A tyrosine on one helix of the target, a HIT domain-containing protein from a marine metagenome, marks a site where hydrophobic side chains lie beside an acidic turn. The binder is a 92-residue minibinder. All structures and changes in binding described here are predicted, not measured.

Target sequence: MIREFKDTPFELKEQEILIDGEFFRVYPDAWPACDGHLLFVPKINTTECITKTLGEAIIYGDNLIKSGKIDGYNFGMNIGESAGQSVMWPHVHFIPRHKGDVEGFPGSVRLAHKGHRGSEYYGFHPEYKDEYRKAHPLLWKDEGETE

Starting binder: GERVEELPLPLRDPDTGELLAISARAIIDEDAGIIDVEISVDLSGFSDEKIERLQKRAAELAFLTVGVINVRRVKARVEGGKIVVTIRYKPN

Structure prediction before any mutation:
């Protein structure tokens, strides 16, 4: 069990540190989903330090939106093996998003779980069905699902 | 091209909470992918340890507010009695 930051793989990535702050560090993700995919990593594994680190990720993302460099972001953590955590030290993923990134249905965070029921979205929101079909013609027809 | 912007950057004394600066001057070279964030603050009388803490906080604040993606390096230094944070990024 990893008990201190110095025992984490993040300590060994010293040459990749973008920010070495008072209570957290920022690294580029080693397996990025996109340009600008970062990890915000608390230096102490406590709820207080984790919460402050989450706040810094939000501030960063909000300023990027304000500057026009991104259109949105996703962020979050995998906590526990059952959620797919691979390094057993908390780290916040920050994933910048751009217009057109979402294909299919909204609610991207749901995709983390196989039970996300995204295909049922327009059954619950029929008032948006026509707009969705225009934006995603292949998904509405059976031909788009398996290609 | 190179341009200059003013960034909100409230930098506080880590011991007293006193506001030492409210903004910074950002010199942006988009072709080179470099931003120098200059914080005008009087460092005279501060210990080396406190100046190091201020450099770390300045780097955090600059990174959080400068509004670029694909950041590759952030370094703070003291130059001419001021704190300067250099941000290198991959321009689009």
């Amino acid at each position: 069990m990893i008990r201190e930051f110095k025992d984490t793989p993040f300590e060994l990535k010293e040459q990749e540190i973008l920010i070495d702050g008072e209570f957290f560090r920022v690294y580029p993700d080693a397996w990025p989903a996109c340009d600008g995919h970062l990890l915000f990593v608390p230096k102490i594994n406590t709820t207080e330090c984790i919460t402050k680190t989450l706040g810094e990720a939000i501030i960063y993302g909000d300023n990027l939106i304000k500057s026009g460099k991104i259109d949105g972001y996703n962020f979050g953590m995998n906590i526990g093996e059952s959620a797919g955590q691979s390094v057993m030290w908390p780290h916040v993923h920050f994933i910048p998003r751009h217009k057109g990134d979402v294909e299919g249905f909204p609610g991207s965070v749901r995709l983390a779980h196989k039970g996300h029921r995204g295909s049922e979205y327009y059954g619950f929101h029929p008032e948006y069905k026509d707009e969705y079909r225009k934006a995603h013609p292949l998904l509405w027809k059976d031909e788009g699902e398996t290609e | 091209g190179e341009r200059v912007e003013e960034l909100p950057l409230p930098l506080r004394d880590p011991d007293t909470g006193e506001l030492l600066a409210i903004s910074a001057r950002a010199i942006i070279d988009e072709d080179a992918g470099i931003i120098d964030v200059e914080i005008s603050v009087d460092l005279s009388g501060f210990s080396d340890e406190k100046i190091e803490r201020l450099q770390k906080r300045a780097a955090e604040l600059a990174f959080l507010t400068v509004g670029v993606i694909n950041v590759r390096r952030v370094k703070a230094r003291v130059e001419g009695g001021k704190i300067v944070v250099t941000i290198r990024y991959k321009p689009n």

That tyrosine is the target's Y60. The binder lays its first helix across it and the neighbouring strands, with its fourth strand beside target L18 and I19. Every edit is to the binder, and each mutant is built on and compared with the running best, initially the starting design.

## Mutant 1

Problem: Is K56R expected to keep, gain or lose binding to the target?

Solution: It is likely to keep it. In the binder's helix, K56 lies near the target's like-charged K43. Arginine adds a salt bridge to target D20 and touches G21, but remains near K43, and the added contacts bring no clear benefit. The edit is not retained.

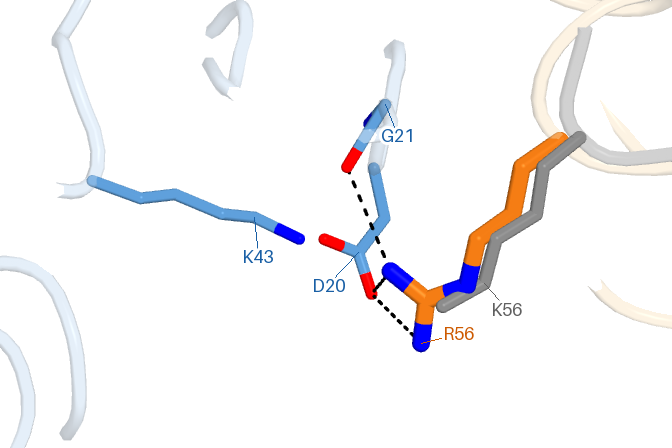
K56R with target D20, G21 and K43; close-ups show the old side chain in gray, the new in orange and target residues in blue. The close-ups each come from a single predicted structure, whose polar contacts are dashed; the text goes by what most predictions agree on, which may be fewer bonds.

## Mutant 2

Problem: Characterise the predicted effect of R72S on binding.

Solution: Neutral: predicted binding is about the same. Arginine and serine alike only graze target L18 from the binder's fourth strand, suggesting that the long, charged side chain contributes little. R72 stays.

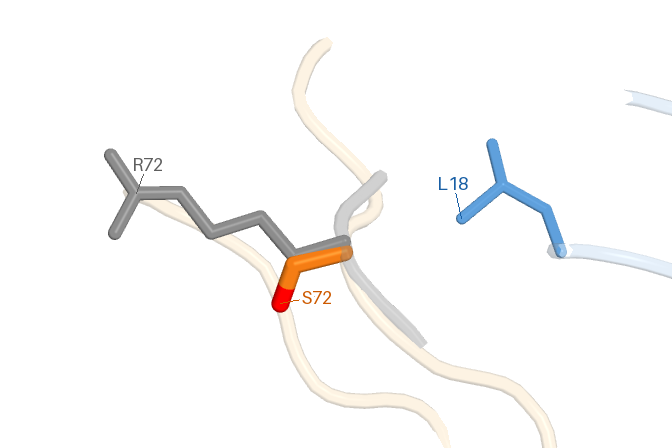
R72S beside target L18.

## Mutant 3

Problem: Should we expect F63L to leave binding intact, or change it?

Solution: Expect a change for the worse. From the binder's helix, F63 nestles among target I19, V26, L38, F40 and Y60. Leucine is also hydrophobic, but may be too small to fill this pocket. The mutant cannot be placed reliably, so that remains an inference. F63 stays.

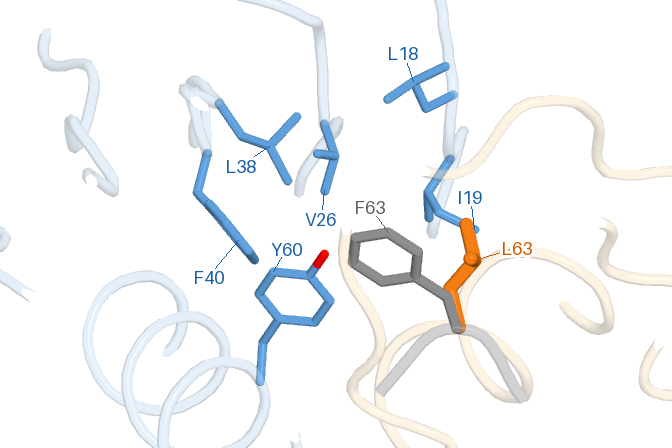
F63L laid onto the earlier design's pose, with target I19, V26, L38, F40 and Y60.

## Mutant 4

Problem: Is V74M predicted to bind less well than the running best?

Solution: Yes, weaker binding is predicted. The binder's V74 rests against target L18 and I19. Compact, branched valine suits a strand, and the longer, more flexible methionine may fit poorly, though no dependable pose shows how. The edit is dropped.

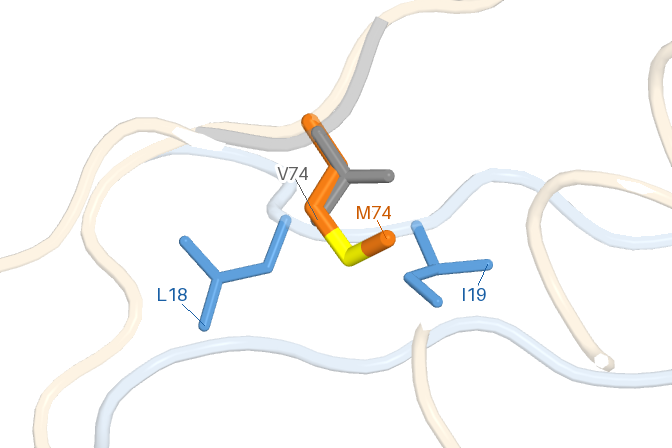
V74M with target L18 and I19.

## Mutant 5

Problem: Where does L64T stand relative to the running best?

Solution: Far ahead in predicted binding. Threonine preserves this helix position's packing against target E56, I59 and Y60, and its backbone hydrogen bond to N63.

The differences lie elsewhere. Binder K56 now touches target E22, while binder R57 meets F23 and forms a salt bridge with target E56. Binder N70 leaves target D35 and G36, and binder V74 stops packing against L18. A smaller, more polar side chain may let the helix settle better beside the acidic residues. This becomes the running best.

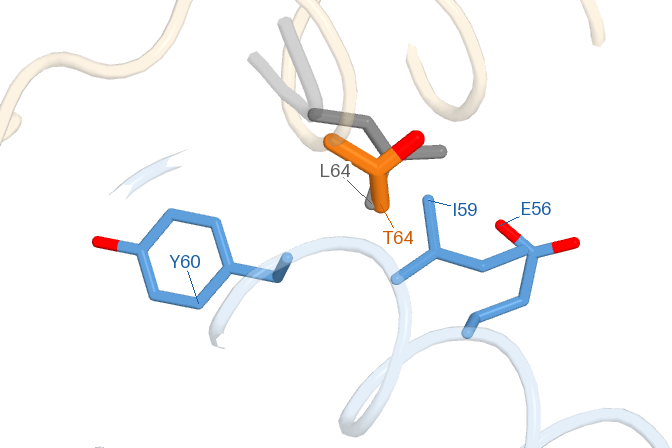
L64T with target E56, I59 and Y60.

## Mutant 6

Problem: Is R72K expected to keep, gain or lose binding?

Solution: It is likely to keep it. Lysine preserves the positive charge and, like arginine and serine, only brushes target L18. The running best is unchanged.

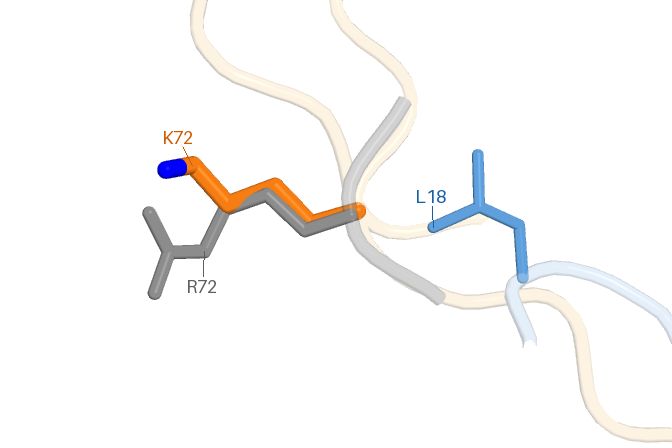
R72K beside target L18.

## Mutant 7

Problem: Characterise the predicted effect of F63P/T64N on binding.

Solution: Unfavourable: predicted binding suffers greatly. The edits remove the binder's aromatic ring from the pocket and replace the threonine lying against target E56, I59 and Y60. Proline also tends to disrupt helices. With paired edits and no reliable pose, the loss cannot be apportioned. Both are discarded.

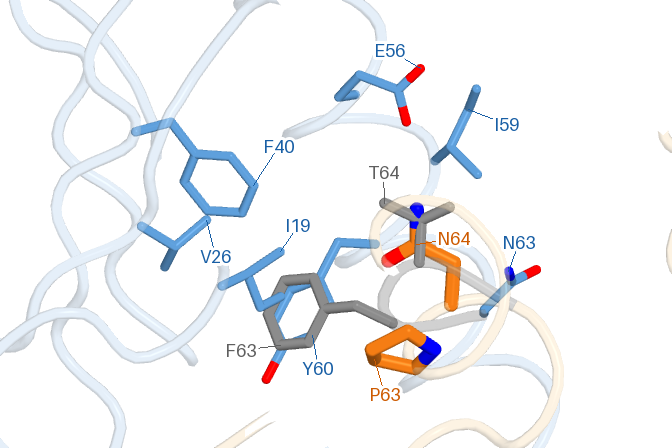
F63P/T64N with target I19, V26, F40, E56, I59, Y60 and N63.

## Mutant 8

Problem: Should we expect T64Y to leave binding intact, or change it?

Solution: Expect a large change for the worse. Tyrosine still contacts target E56, I59 and Y60, and even hydrogen-bonds to E56, but the backbone bond to N63 disappears. Binder V71 and V74 gain packing on target L18, while binder R53 loses its salt bridge to E22 and binder K56 leaves G21 and E22. The bulky ring probably shifts the helix, consistent with threonine also outperforming leucine. T64 stays.

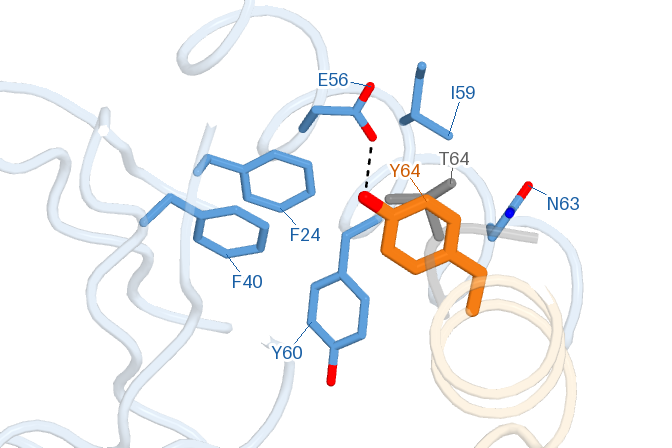
T64Y with target F24, F40, E56, I59, Y60 and N63.

## Mutant 9

Problem: With T64 now in the binder, is F63L expected to bind less well than the running best?

Solution: Yes, much weaker binding is expected. Leucine reaches target I19 and Y60 but misses V26 and F40, which phenylalanine touches. This supports the idea that the pocket needs a large side chain as well as a hydrophobic one. F63 stays.

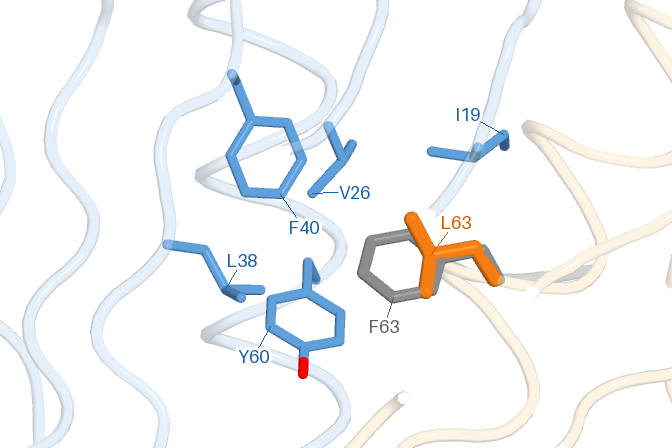
F63L with target I19, V26, L38, F40 and Y60.

## Mutant 10

Problem: Where does R72Y stand relative to the running best?

Solution: Far behind in predicted binding. Tyrosine, like arginine, scarcely touches target L18, so local contacts do not explain the drop. Elsewhere, binder V74 loses its backbone hydrogen bond with L18, and binder R53 its salt bridge with target E22. Since serine and lysine are tolerated, the rigid ring may disturb how the binder sits. The edit is dropped.

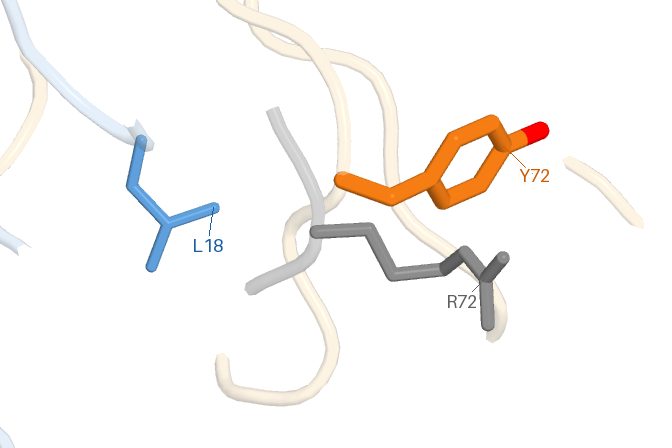
R72Y beside target L18.

## Mutant 11

Problem: Is R53E/V74I expected to keep, gain or lose binding?

Solution: It is likely to lose a great deal. R53E puts a negative charge where the binder's helix forms a salt bridge with target E22. V74I enlarges a residue that touches target I19 and pairs backbone to backbone with L18. Repulsion or crowding could be responsible, but the pose is uncertain and neither edit is tested alone. Neither is kept.

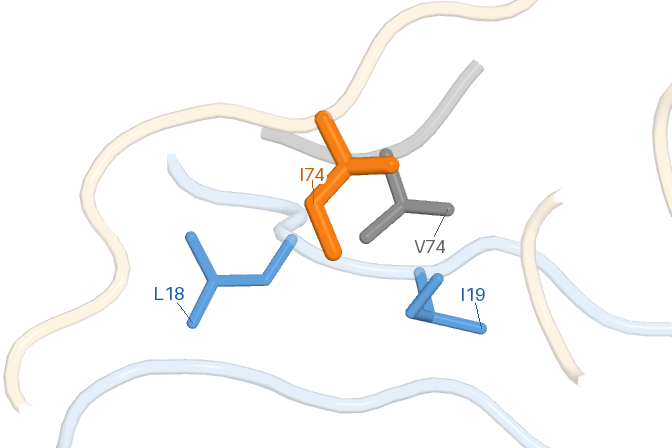
V74I with target L18 and I19.

## Mutant 12

Problem: Characterise the predicted effect of E60V on binding.

Solution: Unfavourable: predicted binding falls sharply. The binder's E60 reaches from its helix to the turn at target G21 and hydrogen-bonds to the backbone of E22, F23 and F24. A carboxylate suits backbone NH groups, even with acidic E22 nearby. Valine's side chain cannot make such bonds, a plausible cause, although no trustworthy pose emerges. E60 stays.

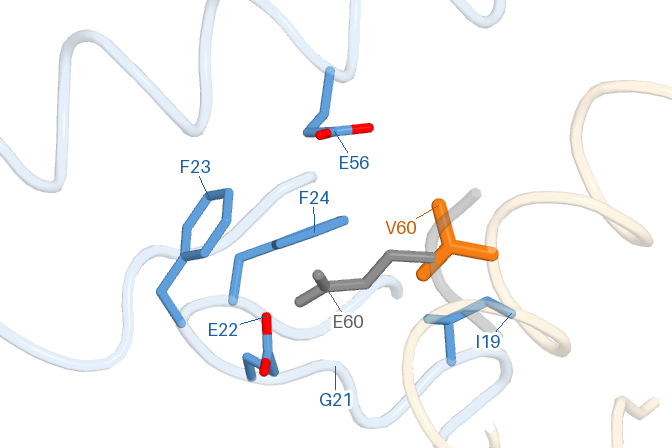
E60V with target I19, G21, E22, F23, F24 and E56.

## Mutant 13

Problem: Should we expect E60M to leave binding intact, or change it?

Solution: Expect a large change for the worse. Methionine has roughly glutamate's reach but no carboxylate to hold the target's E22 to F24 backbone. Its placement is uncertain, yet the outcome suggests that length alone is insufficient. The edit is dropped.

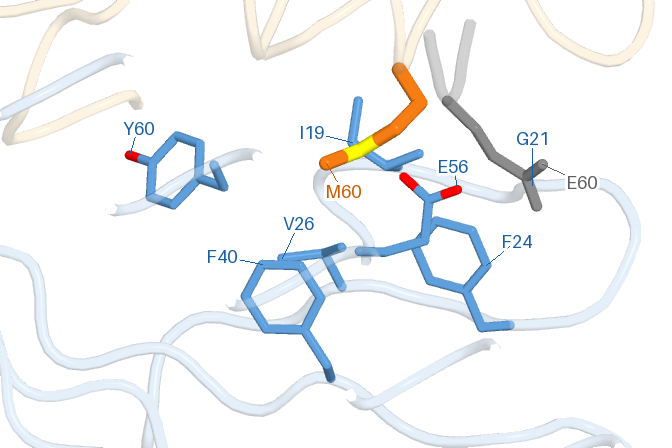
E60M with target I19, G21, F24, V26, F40, E56 and Y60.

## Mutant 14

Problem: Is R12E/I69E predicted to bind less well than the running best?

Solution: No, better binding is predicted. Both positions lie in binder loops. Position 12 makes no lasting target contact with either side chain, while position 69 trades isoleucine's contact with target P96 for glutamate's with target K69. Binder R53 also gains packing on target E22, and binder E60 no longer lies close to that residue's charge.

An acid beside a lysine is plausibly helpful, but no salt bridge appears and neither edit can be credited alone. Both enter the running best.

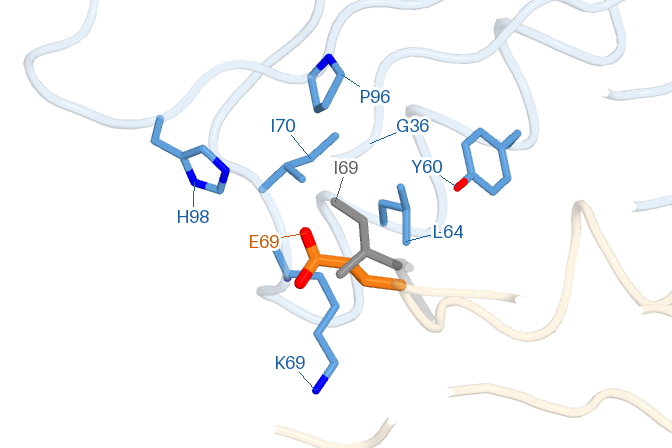
I69E with target Y60, L64, K69, I70, P96 and H98.

## Mutant 15

Problem: Where does R57Y/E60H stand relative to the running best?

Solution: Far behind in predicted binding. In the binder's helix, R57 touches target F23 and forms a salt bridge with target E56, whereas tyrosine finds no stable contact. Histidine at 60 touches target F24 and hydrogen-bonds to E56, but gives up the backbone bonds to the turn. Binder R53 also leaves target E22. New contacts from binder V68 and E69 apparently cannot compensate. Either edit could contribute, and both are discarded.

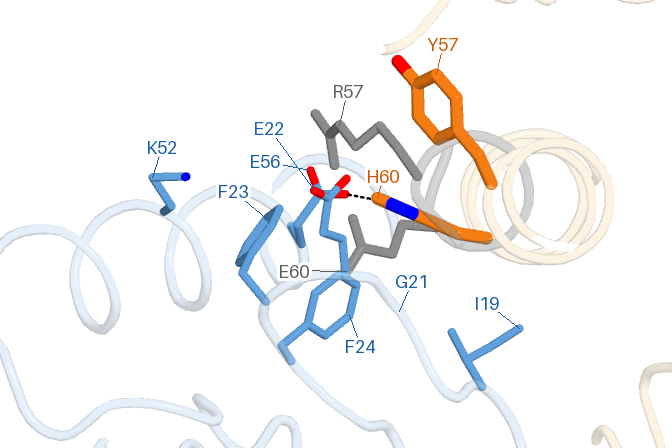
R57Y/E60H with target G21, E22, F23, F24, K52 and E56.

## Mutant 16

Problem: Is E60N expected to keep, gain or lose binding?

Solution: It is likely to lose much of it. Asparagine, polar but shorter and uncharged, touches target G21 and F24 without bonding to the turn's backbone. Binder K56 and R57 gain salt bridges to target D20 and E22 respectively, while binder R53 loses its own. Every replacement tried at binder position 60 points to a need for glutamate's reach and carboxylate together. E60 stays.

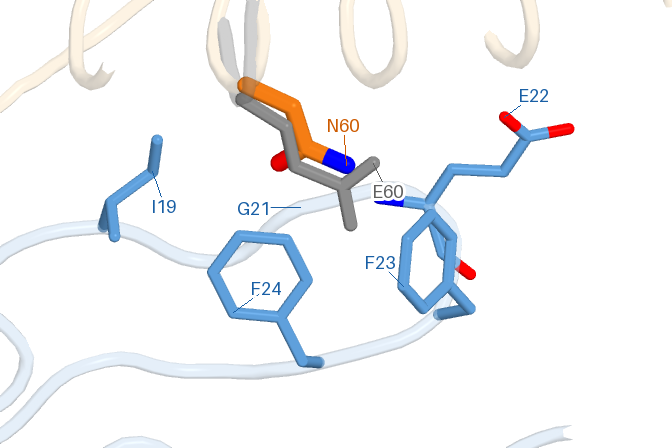
E60N with target I19, G21, E22, F23 and F24.

## Mutant 17

Problem: Characterise the predicted effect of K56E/E69L on binding.

Solution: Unfavourable: predicted binding suffers heavily. Glutamate at binder position 56 still touches target G21 and E22 and relieves the like-charge pairing with K43, but brings another acid to an acidic turn. Binder E60 again lies near E22's charge and loses its packing on F23. Leucine at binder position 69 leaves target K69 for L64 and I70. Either change may be costly, and neither is kept.

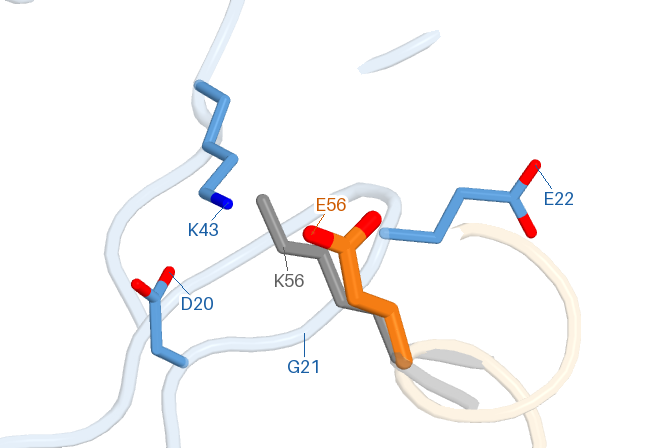
K56E with target D20, G21, E22 and K43.

## Mutant 18

Problem: Should we expect T65R to leave binding intact, or change it?

Solution: Expect a change for the better. In the binder's helix, T65 only skims target N63. Arginine lies against target I59 and forms a salt bridge with target E56, which binder R57 relinquishes. Its long stem and charged tip appear well matched to a hydrophobic residue beside an acid. This becomes the running best.

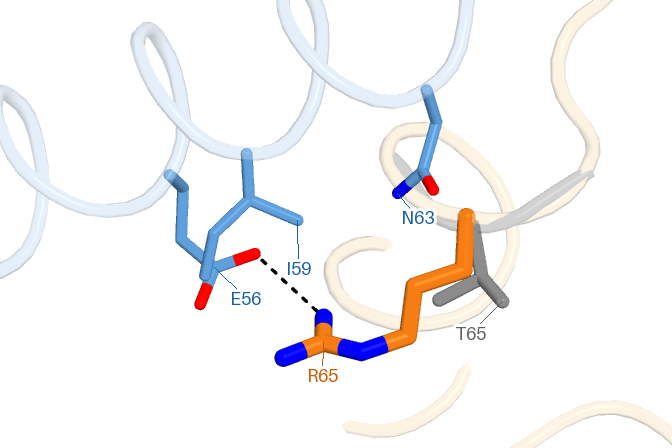
T65R with target E56, I59 and N63.

## The resulting design

The overall best carries R12E/L64T/T65R/I69E. Its modelled interface is confident, and it is predicted to bind far better than the start.

Final binder: GERVEELPLPLEDPDTGELLAISARAIIDEDAGIIDVEISVDLSGFSDEKIERLQKRAAELAFTRVGVENVRRVKARVEGGKIVVTIRYKPN

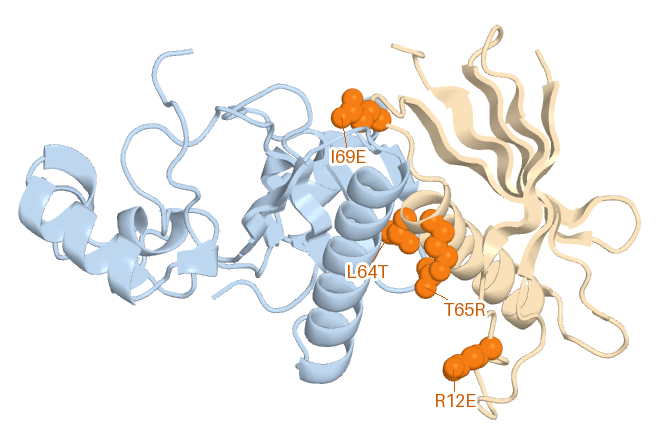
The final complex, with the target in pale blue, the binder in pale orange and side chains that differ from the start as orange spheres.

## What this target wants

The predictions favour a helix anchored by binder F63, whose ring fills the pocket of target I19, V26, F40 and Y60, and binder E60, whose carboxylate holds the backbone of target E22 to F24. Beside these, they favour small, polar threonine at binder position 64 and arginine at 65, facing target E56 and I59.

Positive side chains at binder positions 53, 56 and 57 appear to suit the acidic turn, though their charges are removed only in paired edits. Glutamates at binder positions 12 and 69 are likewise supported only together. On the binder's strand, compact V74 is preferred beside target L18 and I19, while position 72 accepts arginine, lysine or serine.

The predictions argue against shrinking binder F63, replacing binder E60, lengthening V74 to methionine, or putting tyrosine at 64 or 72. Extra salt bridges and hydrogen bonds appear to be poor compensation for loosening the binder's hold on the turn.